# Reshaping a nanobody against a polymerase beta domain protein

The target is a DNA polymerase beta domain-containing protein from Nitrospirota, or possibly one domain of it. The site combines a largely hydrophobic helical face with a neighbouring strand and acidic loops.

Target sequence: MLKRKPSSLLEVIGVLREHKDTLVNKFGVTDIAVFGSYVRNEQKKRSDIDILVELKQEYETFNNYMELVFFLEKKMRGKVDVVMKEGIRKELRSIILQEAVPV

Starting nanobody: QVQLVESGGGLVQAGGSLRLSCAASESLFSFRAVGWFRQAPGPEREFVATIVIRPDPTYYRNSVKGRFTISRDNAKNTVYLQMNNMKPEDTAVYYCAALGDDPDDGTAEFQYWGQGTQVTVSS

Co-folded model of the target and the binder:
Amino acid sequence: MLKRKPSSLLEVIGVLREHKDTLVNKFGVTDIAVFGSYVRNEQKKRSDIDILVELKQEYETFNNYMELVFFLEKKMRGKVDVVMKEGIRKELRSIILQEAVPV
Amino acid sequence: QVQLVESGGGLVQAGGSLRLSCAASESLFSFRAVGWFRQAPGPEREFVATIVIRPDPTYYRNSVKGRFTISRDNAKNTVYLQMNNMKPEDTAVYYCAALGDDPDDGTAEFQYWGQGTQVTVSS
């Protein structure tokens, strides 16, 4: 487990892989990927970590979403933007899906 | 101290529309989410709609999907609930609520509440 906010894509992926059973079993994650500045190697110390997810339909609730965000922020020691795949803004969809790195 | 002030409640005929406003005493970006709850006489307060402040997903109670829309104006520190095609069962006191920073236990519990605004739908 990291003792500081990840500084690279590989560190972000490592945290996600370490917790993948919890993501699947508790939060209903069916697919998870990293996108944004960490994938483009443009992240700065204060950059948010951008995570793309799909959830089982029965897990698509406000409480589950917010608790997933809080869980990831605790493990990442930093702010995490969790974007639902079906909720990507249409003007950003091709950019995000092309750069996303699956975990 | 955080204050949330609801406005826009009142009497509306069935099939009509009403827009509620929730003005926050500070930037909406100090919250993780803002939502609307309602309480009819008797039973417990029920969830209506929420908006996550970043990255902006919304959630709705099934019975209001397609009829109600939550939105926000960041410059005015205000969250709205647009209520269309209203039904008598929408009659309730509507409360604005805000979720602040993550508590240590990771639960999504709203900490700040407004005083409520009455909405009455007549047939």
């Amino acid at each position: 487990m990291l003792k500081r906010k990840p500084s690279s894509l590989l560190e972000v992926i490592g945290v996600l892989r370490e917790h993948k059973d919890t993501l699947v079993n508790k939060f209903g994650v069916t697919d998870i990927a990293v996108f944004g500045s960490y994938v483009r190697n443009e992240q700065k110390k204060r950059s948010d970590i951008d995570i793309l997810v799909e959830l089982k339909q029965e897990y698509e609730t406000f409480n589950n979403y917010m608790e997933l965000v809080f869980f990831l922020e605790k493990k990442m020691r930093g702010k995490v933007d969790v974007v639902m795949k079906e909720g990507i803004r249409k003007e950003l969809r091709s950019i995000i899906l092309q750069e996303a790195v699956p975990v | 101290q955080v204050q949330l002030v609801e406005s826009g409640g009142g009497l509306v005929q069935a099939g009509g529309s009403l827009r509620l406003s929730c003005a926050a005493s500070e930037s909406l970006f100090s919250f993780r989410a803002v939502g609307w709850f309602r309480q009819a006489p008797g039973p417990e307060r029920e969830f209506v709609a929420t908006i996550v402040i970043r990255p902006d997903p919304t959630y709705y109670r099934n019975s209001v999907k397609g009829r109600f829309t939550i939105s926000r104006d960041n410059a005015k520190n205000t969250v709205y609930l647009q209520m269309n095609n209203m039904k008598p069962e929408d009659t309730a006191v509507y409360y604005c609520a805000a979720l602040g920073d993550d508590p240590d236990d990771g639960t999504a519990e709203f900490q700040y509440w407004g005083q409520g605004t009455q909405v009455t739908v007549s047939s």

Every structure here is computed, and each mutation's effect is inferred from the modelled interface rather than measured. Numbering runs sequentially along each chain, and each variant is built on the baseline, the best design so far.

## V52I/R54I/D102E

Is V52I/R54I/D102E good or bad for predicted binding? Very bad. Ile52 keeps valine's contacts, but Ile54 loses arginine's salt bridges to target Asp48 and Asp81, and Glu102 brings negative charge near target Glu73. Either electrostatic change could contribute.

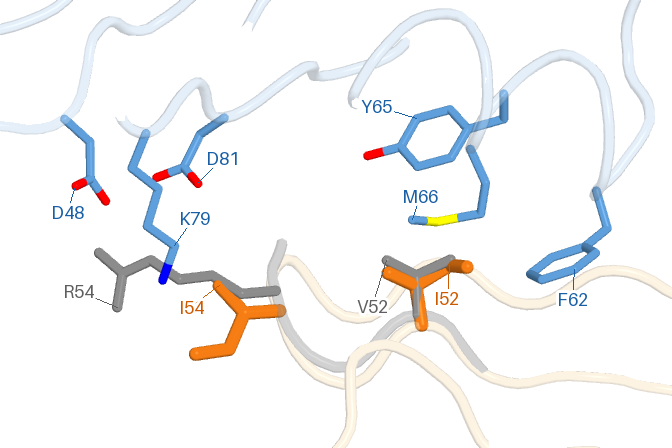
V52I and R54I near target Asp48, Phe62 and Asp81, with old side chains gray, new ones orange and target residues blue. These views use one predicted model apiece and draw its polar contacts as dashes; a bond that most other predictions lack is treated as absent in the text.

## R32K/D102Y

We need a binder at least as good as the baseline, so does R32K/D102Y clear that bar? No, it is predicted to fall far short. Binder Arg32 and Asp102 both rest on target Phe70 beforehand, but the variant cannot be placed reliably, leaving the cause unclear.

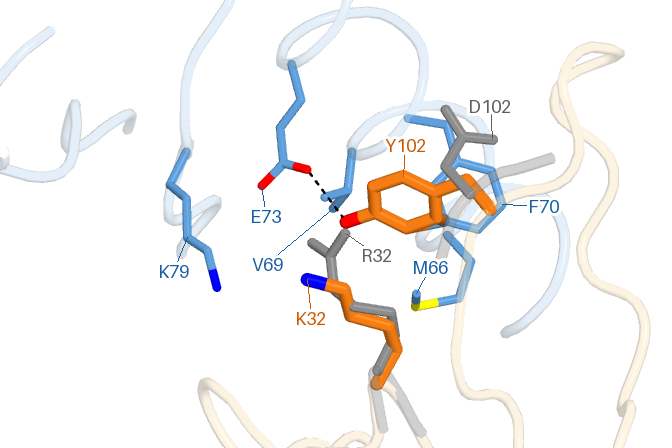
R32K and D102Y with target Phe70 and Glu73.

## P55N/P57L/T107E

Is P55N/P57L/T107E likely to reinforce the interaction? Yes, the prediction improves, and this becomes the baseline. In CDR2, Pro55 merely lies against target Val82 and Val83, whereas Asn55 hydrogen-bonds to target Tyr65, Asp81 and the Val82 backbone. An amide plausibly suits this polar strand edge. Leu57 keeps proline's contact with target Tyr65 and adds Met84, while Glu107 stays peripheral.

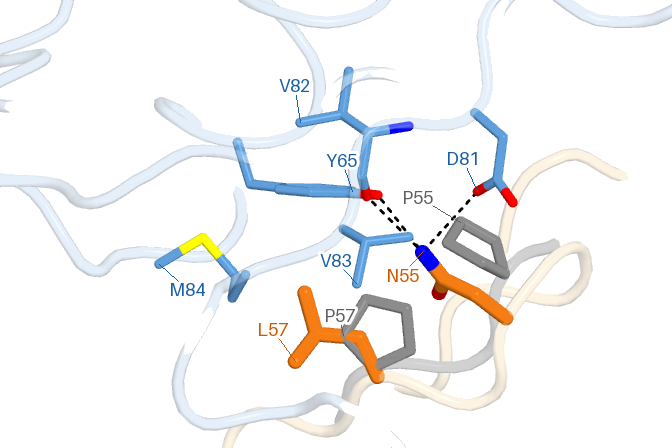
P55N and P57L beside target Tyr65, Asp81, Val82 and Met84.

## R32W/D102H/G106L

Is R32W/D102H/G106L beneficial, detrimental or neutral? Strongly detrimental, as modelled. In CDR1, Trp32 spreads across the target's hydrophobic helix but gives up the salt bridge to its Glu73. In CDR3, His102 loses target Phe70, and Leu106 finds no lasting partner.

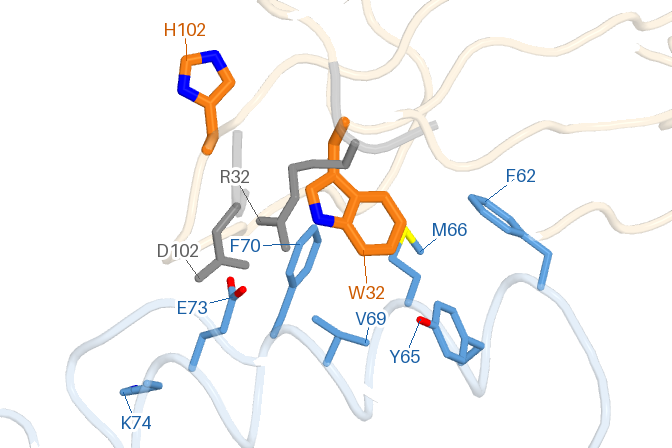
R32W and D102H near target Met66, Phe70 and Glu73.

## L57I/L99S/E107D

Is L57I/L99S/E107D good or bad for binding? Very bad, by prediction, and no dependable pose emerges. Binder Leu99 covers target Met66 and Phe70 in the baseline, so a small, polar serine may leave that patch poorly matched.

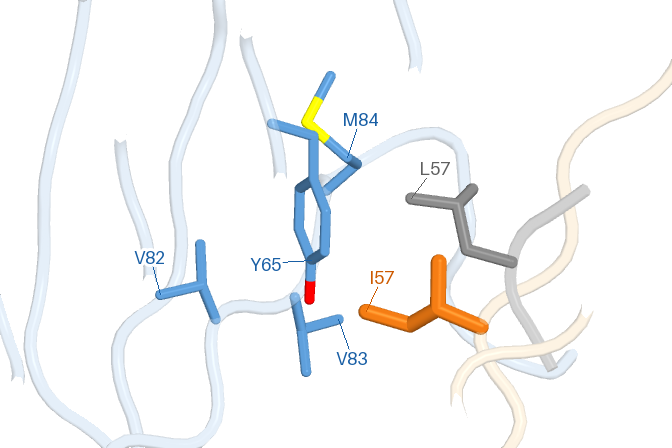
L57I with target Tyr65 and Met84.

## R32I/V52P

Does R32I/V52P measure up to the baseline? No, its predicted binding falls far below. Binder Val52 normally nestles against target Phe62, Tyr65 and Met66. Proline might distort CDR2 there, but the variant's placement is too uncertain to tell.

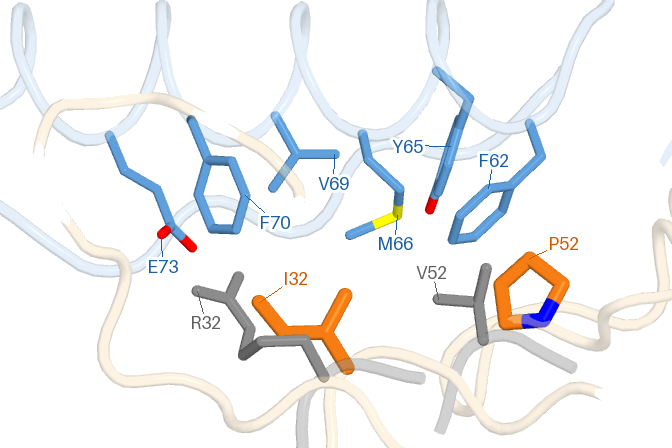
R32I and V52P with target Phe62, Tyr65, Met66 and Glu73.

## L57I/Y59F

Should we expect L57I/Y59F to strengthen the interaction? Yes, it is predicted to, and both mutations join the baseline. Ile57 keeps target Tyr65 but lets go of Met84. Phe59 retains tyrosine's contacts with target Thr61, Phe62 and Tyr65, and picks up Glu60 and Met84. Shedding the hydroxyl may let the ring settle better between helix and strand.

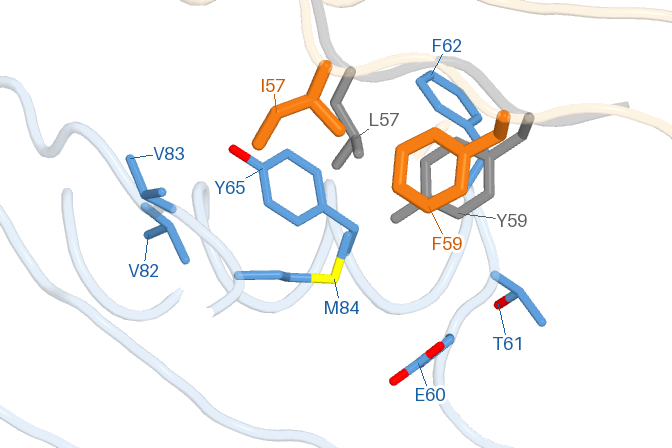
L57I and Y59F beside target Phe62, Tyr65 and Met84.

## D102R/F110Y

Which label fits D102R/F110Y: beneficial, detrimental or neutral? Detrimental, in the prediction. Arg102 loses aspartate's contact with target Phe70, while Tyr110 stays on target Phe62. Binder Ala108 also loses its backbone hydrogen bond to target Glu67, suggesting that CDR3 shifts.

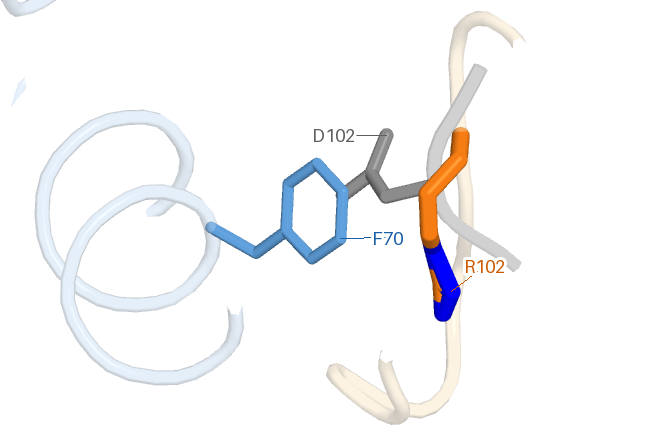
D102R near target Phe70.

## E107L/F110Y

Is E107L/F110Y good or bad for modelled binding? Bad. Leu107, like glutamate, only grazes target Glu67 and Phe70, and Tyr110 keeps target Phe62, so local contacts explain little. Elsewhere, binder Asp102 leaves target Phe70.

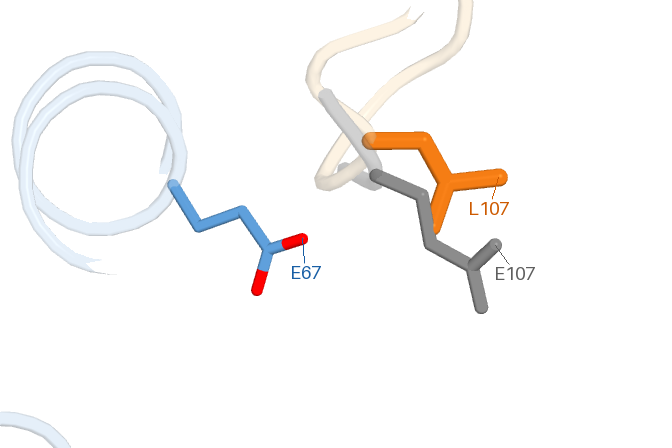
E107L near target Glu67.

## A33V/F59Y

Can A33V/F59Y at least match the baseline? No, it is computed to be far weaker. Val33 reaches beyond target Phe62 to Met66, which binder Val52 then loses, perhaps through crowding. Tyr59 also gives up target Glu60 and Met84.

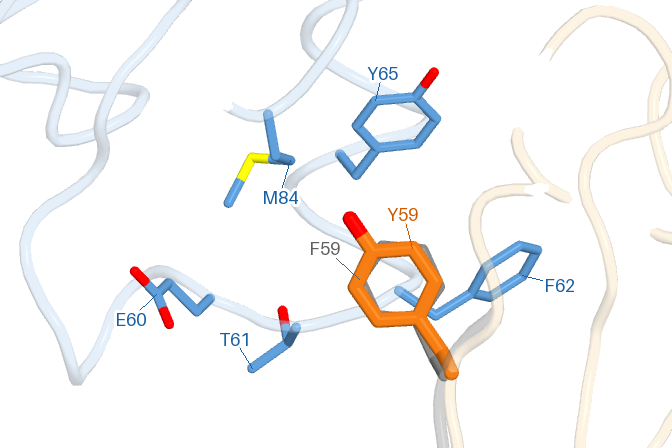
F59Y with target Glu60, Phe62 and Met84.

## N55Y/E107R/F110L

Is N55Y/E107R/F110L likely to reinforce the interface? No, it is predicted to undermine it. Tyr55 hydrogen-bonds to target Asp48 but abandons asparagine's bonds to Tyr65, Asp81 and Val82. Leu110 scarcely reaches target Phe62, where phenylalanine sits firmly, and Arg107 remains at the fringe.

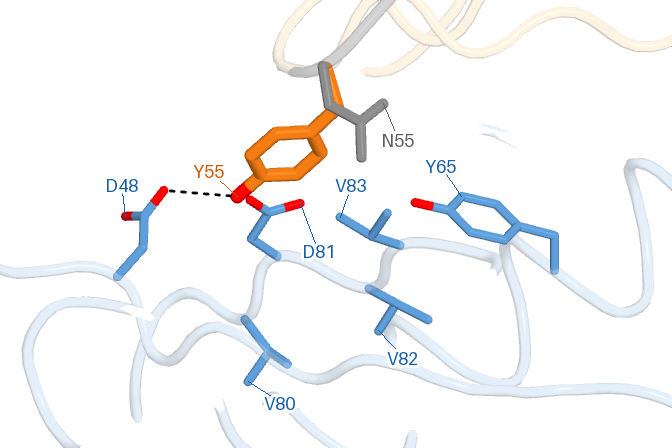
N55Y beside target Asp48, Tyr65, Asp81 and Val82.

## S30G/F59Y/G106D

Would you call S30G/F59Y/G106D beneficial, detrimental or neutral? The prediction says detrimental. Binder position 30 stays off the interface. Asp106 gains a salt bridge to target Lys74, yet Tyr59 loses target Met84, and binder Leu99 and Asp102 both leave target Phe70. The lost packing may outweigh the new charge pair.

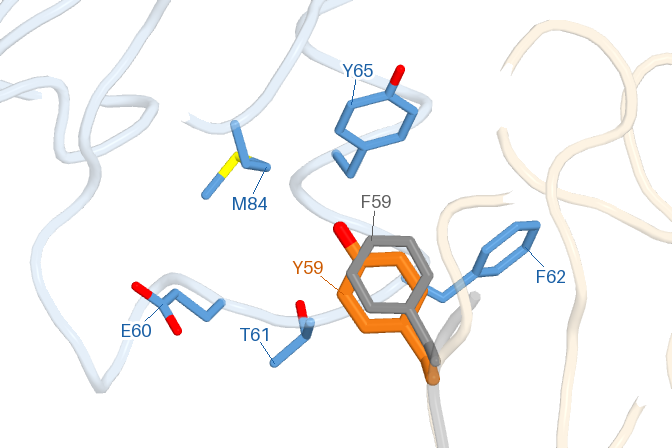
F59Y near target Phe62, Tyr65 and Met84.

## R32K/R54K/D56Y

Is R32K/R54K/D56Y good or bad for expected binding? Bad. The lysines preserve the salt bridges to target Glu73 and Asp48, and binder position 56 still has no steady partner. However, Lys54 lacks arginine's packing against target Lys79, and binder Val52 loses target Met66, so shape may matter alongside charge.

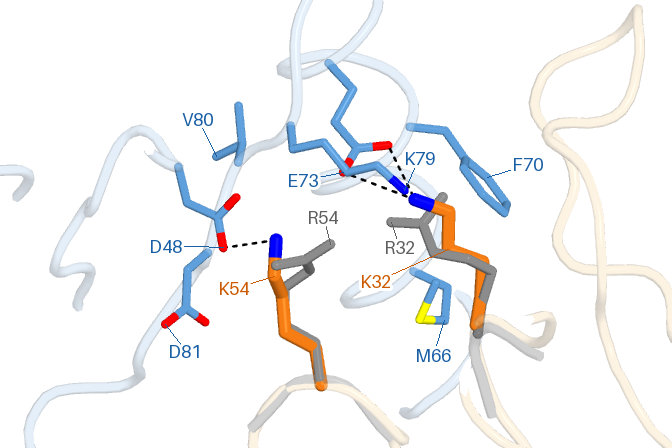
R32K and R54K with target Asp48, Glu73 and Lys79.

## F59Y/G106D

Does F59Y/G106D clear the bar set by the baseline? No, it falls short in the prediction. Tyr59 again loses target Met84, while Asp106 only brushes the helix. Binder Asp102 and Ala108 also give up their respective links to target Phe70 and Glu67.

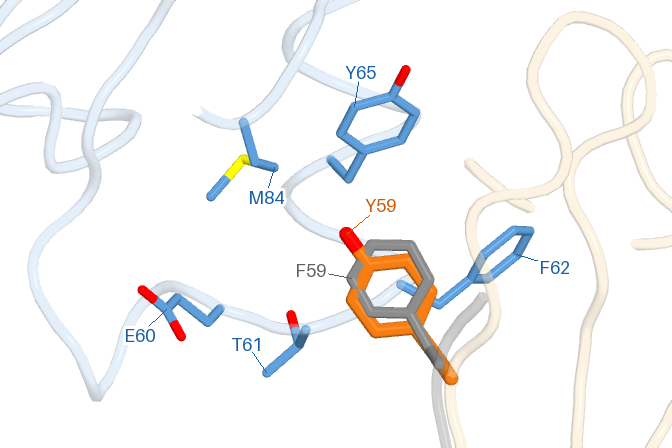
F59Y beside target Thr61, Tyr65 and Met84.

## G106D/F110L

Is the interaction likely to be strengthened by G106D/F110L? No, it is predicted to weaken, even with binder Phe59 intact. Asp106 hardly touches target Phe70, and Leu110 largely loses target Phe62, perhaps because it lacks the ring's reach.

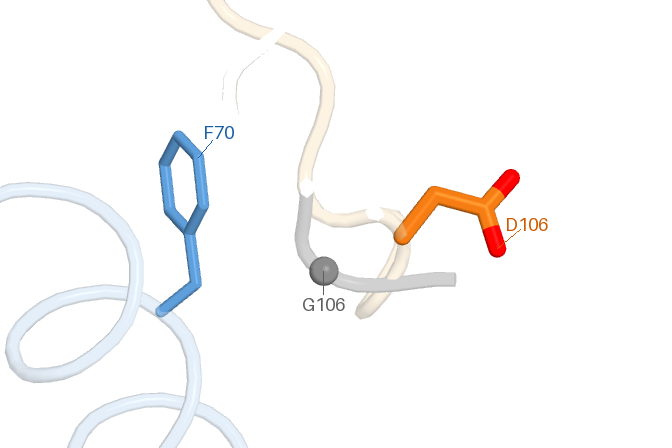
G106D near target Phe70.

## D56N/D102P/A108D

Is D56N/D102P/A108D beneficial, detrimental or neutral? About neutral as computed, so the baseline stays. Asn56 makes no steady contact, and Pro102 keeps target Phe70. Asp108 trades alanine's contacts with target Met66 and Glu67 for packing on Phe70, while sitting near Glu67's like charge. New contacts from binder Phe47 to target Phe62 and binder Asp101 to target Lys79 may compensate.

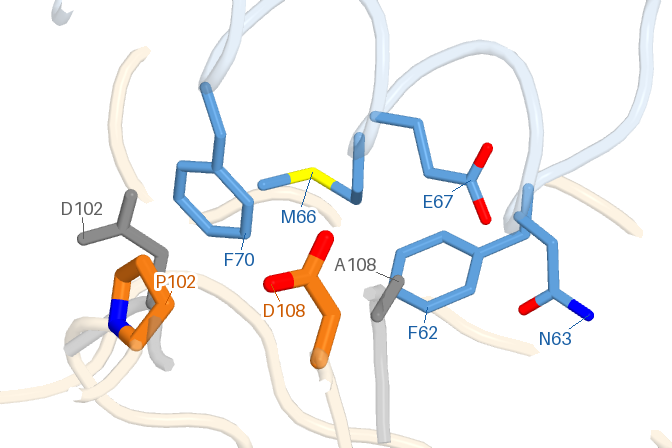
D102P and A108D with target Met66, Glu67 and Phe70.

## F59Y/D104T/G106T

Is F59Y/D104T/G106T good or bad for predicted affinity? Bad. Neither threonine gains a firm contact, and Tyr59 once more misses target Met84. Binder Leu99 and Asp102 slip off target Phe70, possibly because CDR3 relies on glycine's flexibility.

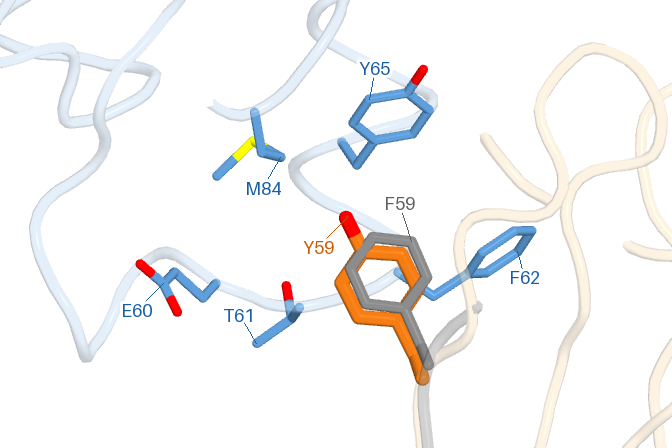
F59Y with target Phe62, Tyr65 and Met84.

## R32A/D102P

Is R32A/D102P at least as good as the baseline? Yes, it roughly matches it in the prediction, without replacing it. Ala32 loses the salt bridge to target Glu73, but also removes a positive charge near target Lys79 and joins Pro102 against target Phe70. That bridge appears dispensable here.

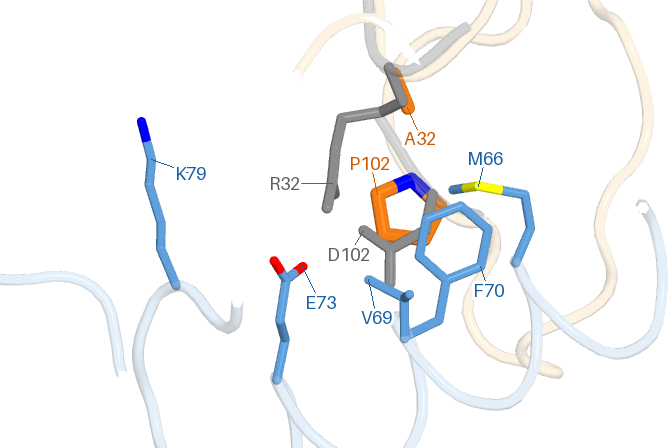
R32A and D102P near target Phe70, Glu73 and Lys79.

## What this target wants

The best design carries P55N/P57I/Y59F/T107E and is predicted to bind far better than the start, with a confidently modelled interface.

Final sequence: QVQLVESGGGLVQAGGSLRLSCAASESLFSFRAVGWFRQAPGPEREFVATIVIRNDITFYRNSVKGRFTISRDNAKNTVYLQMNNMKPEDTAVYYCAALGDDPDDGEAEFQYWGQGTQVTVSS

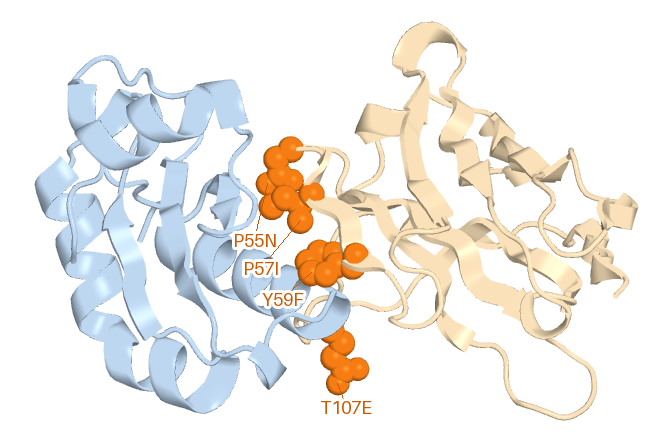
The final complex, with the target pale blue, the binder pale orange and the mutated side chains as orange spheres.

In the binder's CDR2, the predictions favor Arg54 facing target Asp48, Asn55 hydrogen-bonding to the strand, an aliphatic residue at 57 on target Tyr65, and Phe59 reaching target Met84. Around target Phe62, they favor the binder's compact Ala33, Thr50 and Val52, together with Phe110. Target Phe70 is best served by hydrophobic Leu99 and a short side chain, aspartate or proline, at binder position 102.

The predictions disfavor variants that restore binder Tyr59, enlarge position 102, or replace Arg54, Gly106 or Phe110. Because every variant combines mutations, these preferences are inferences, and no single mutation can take the credit or the blame.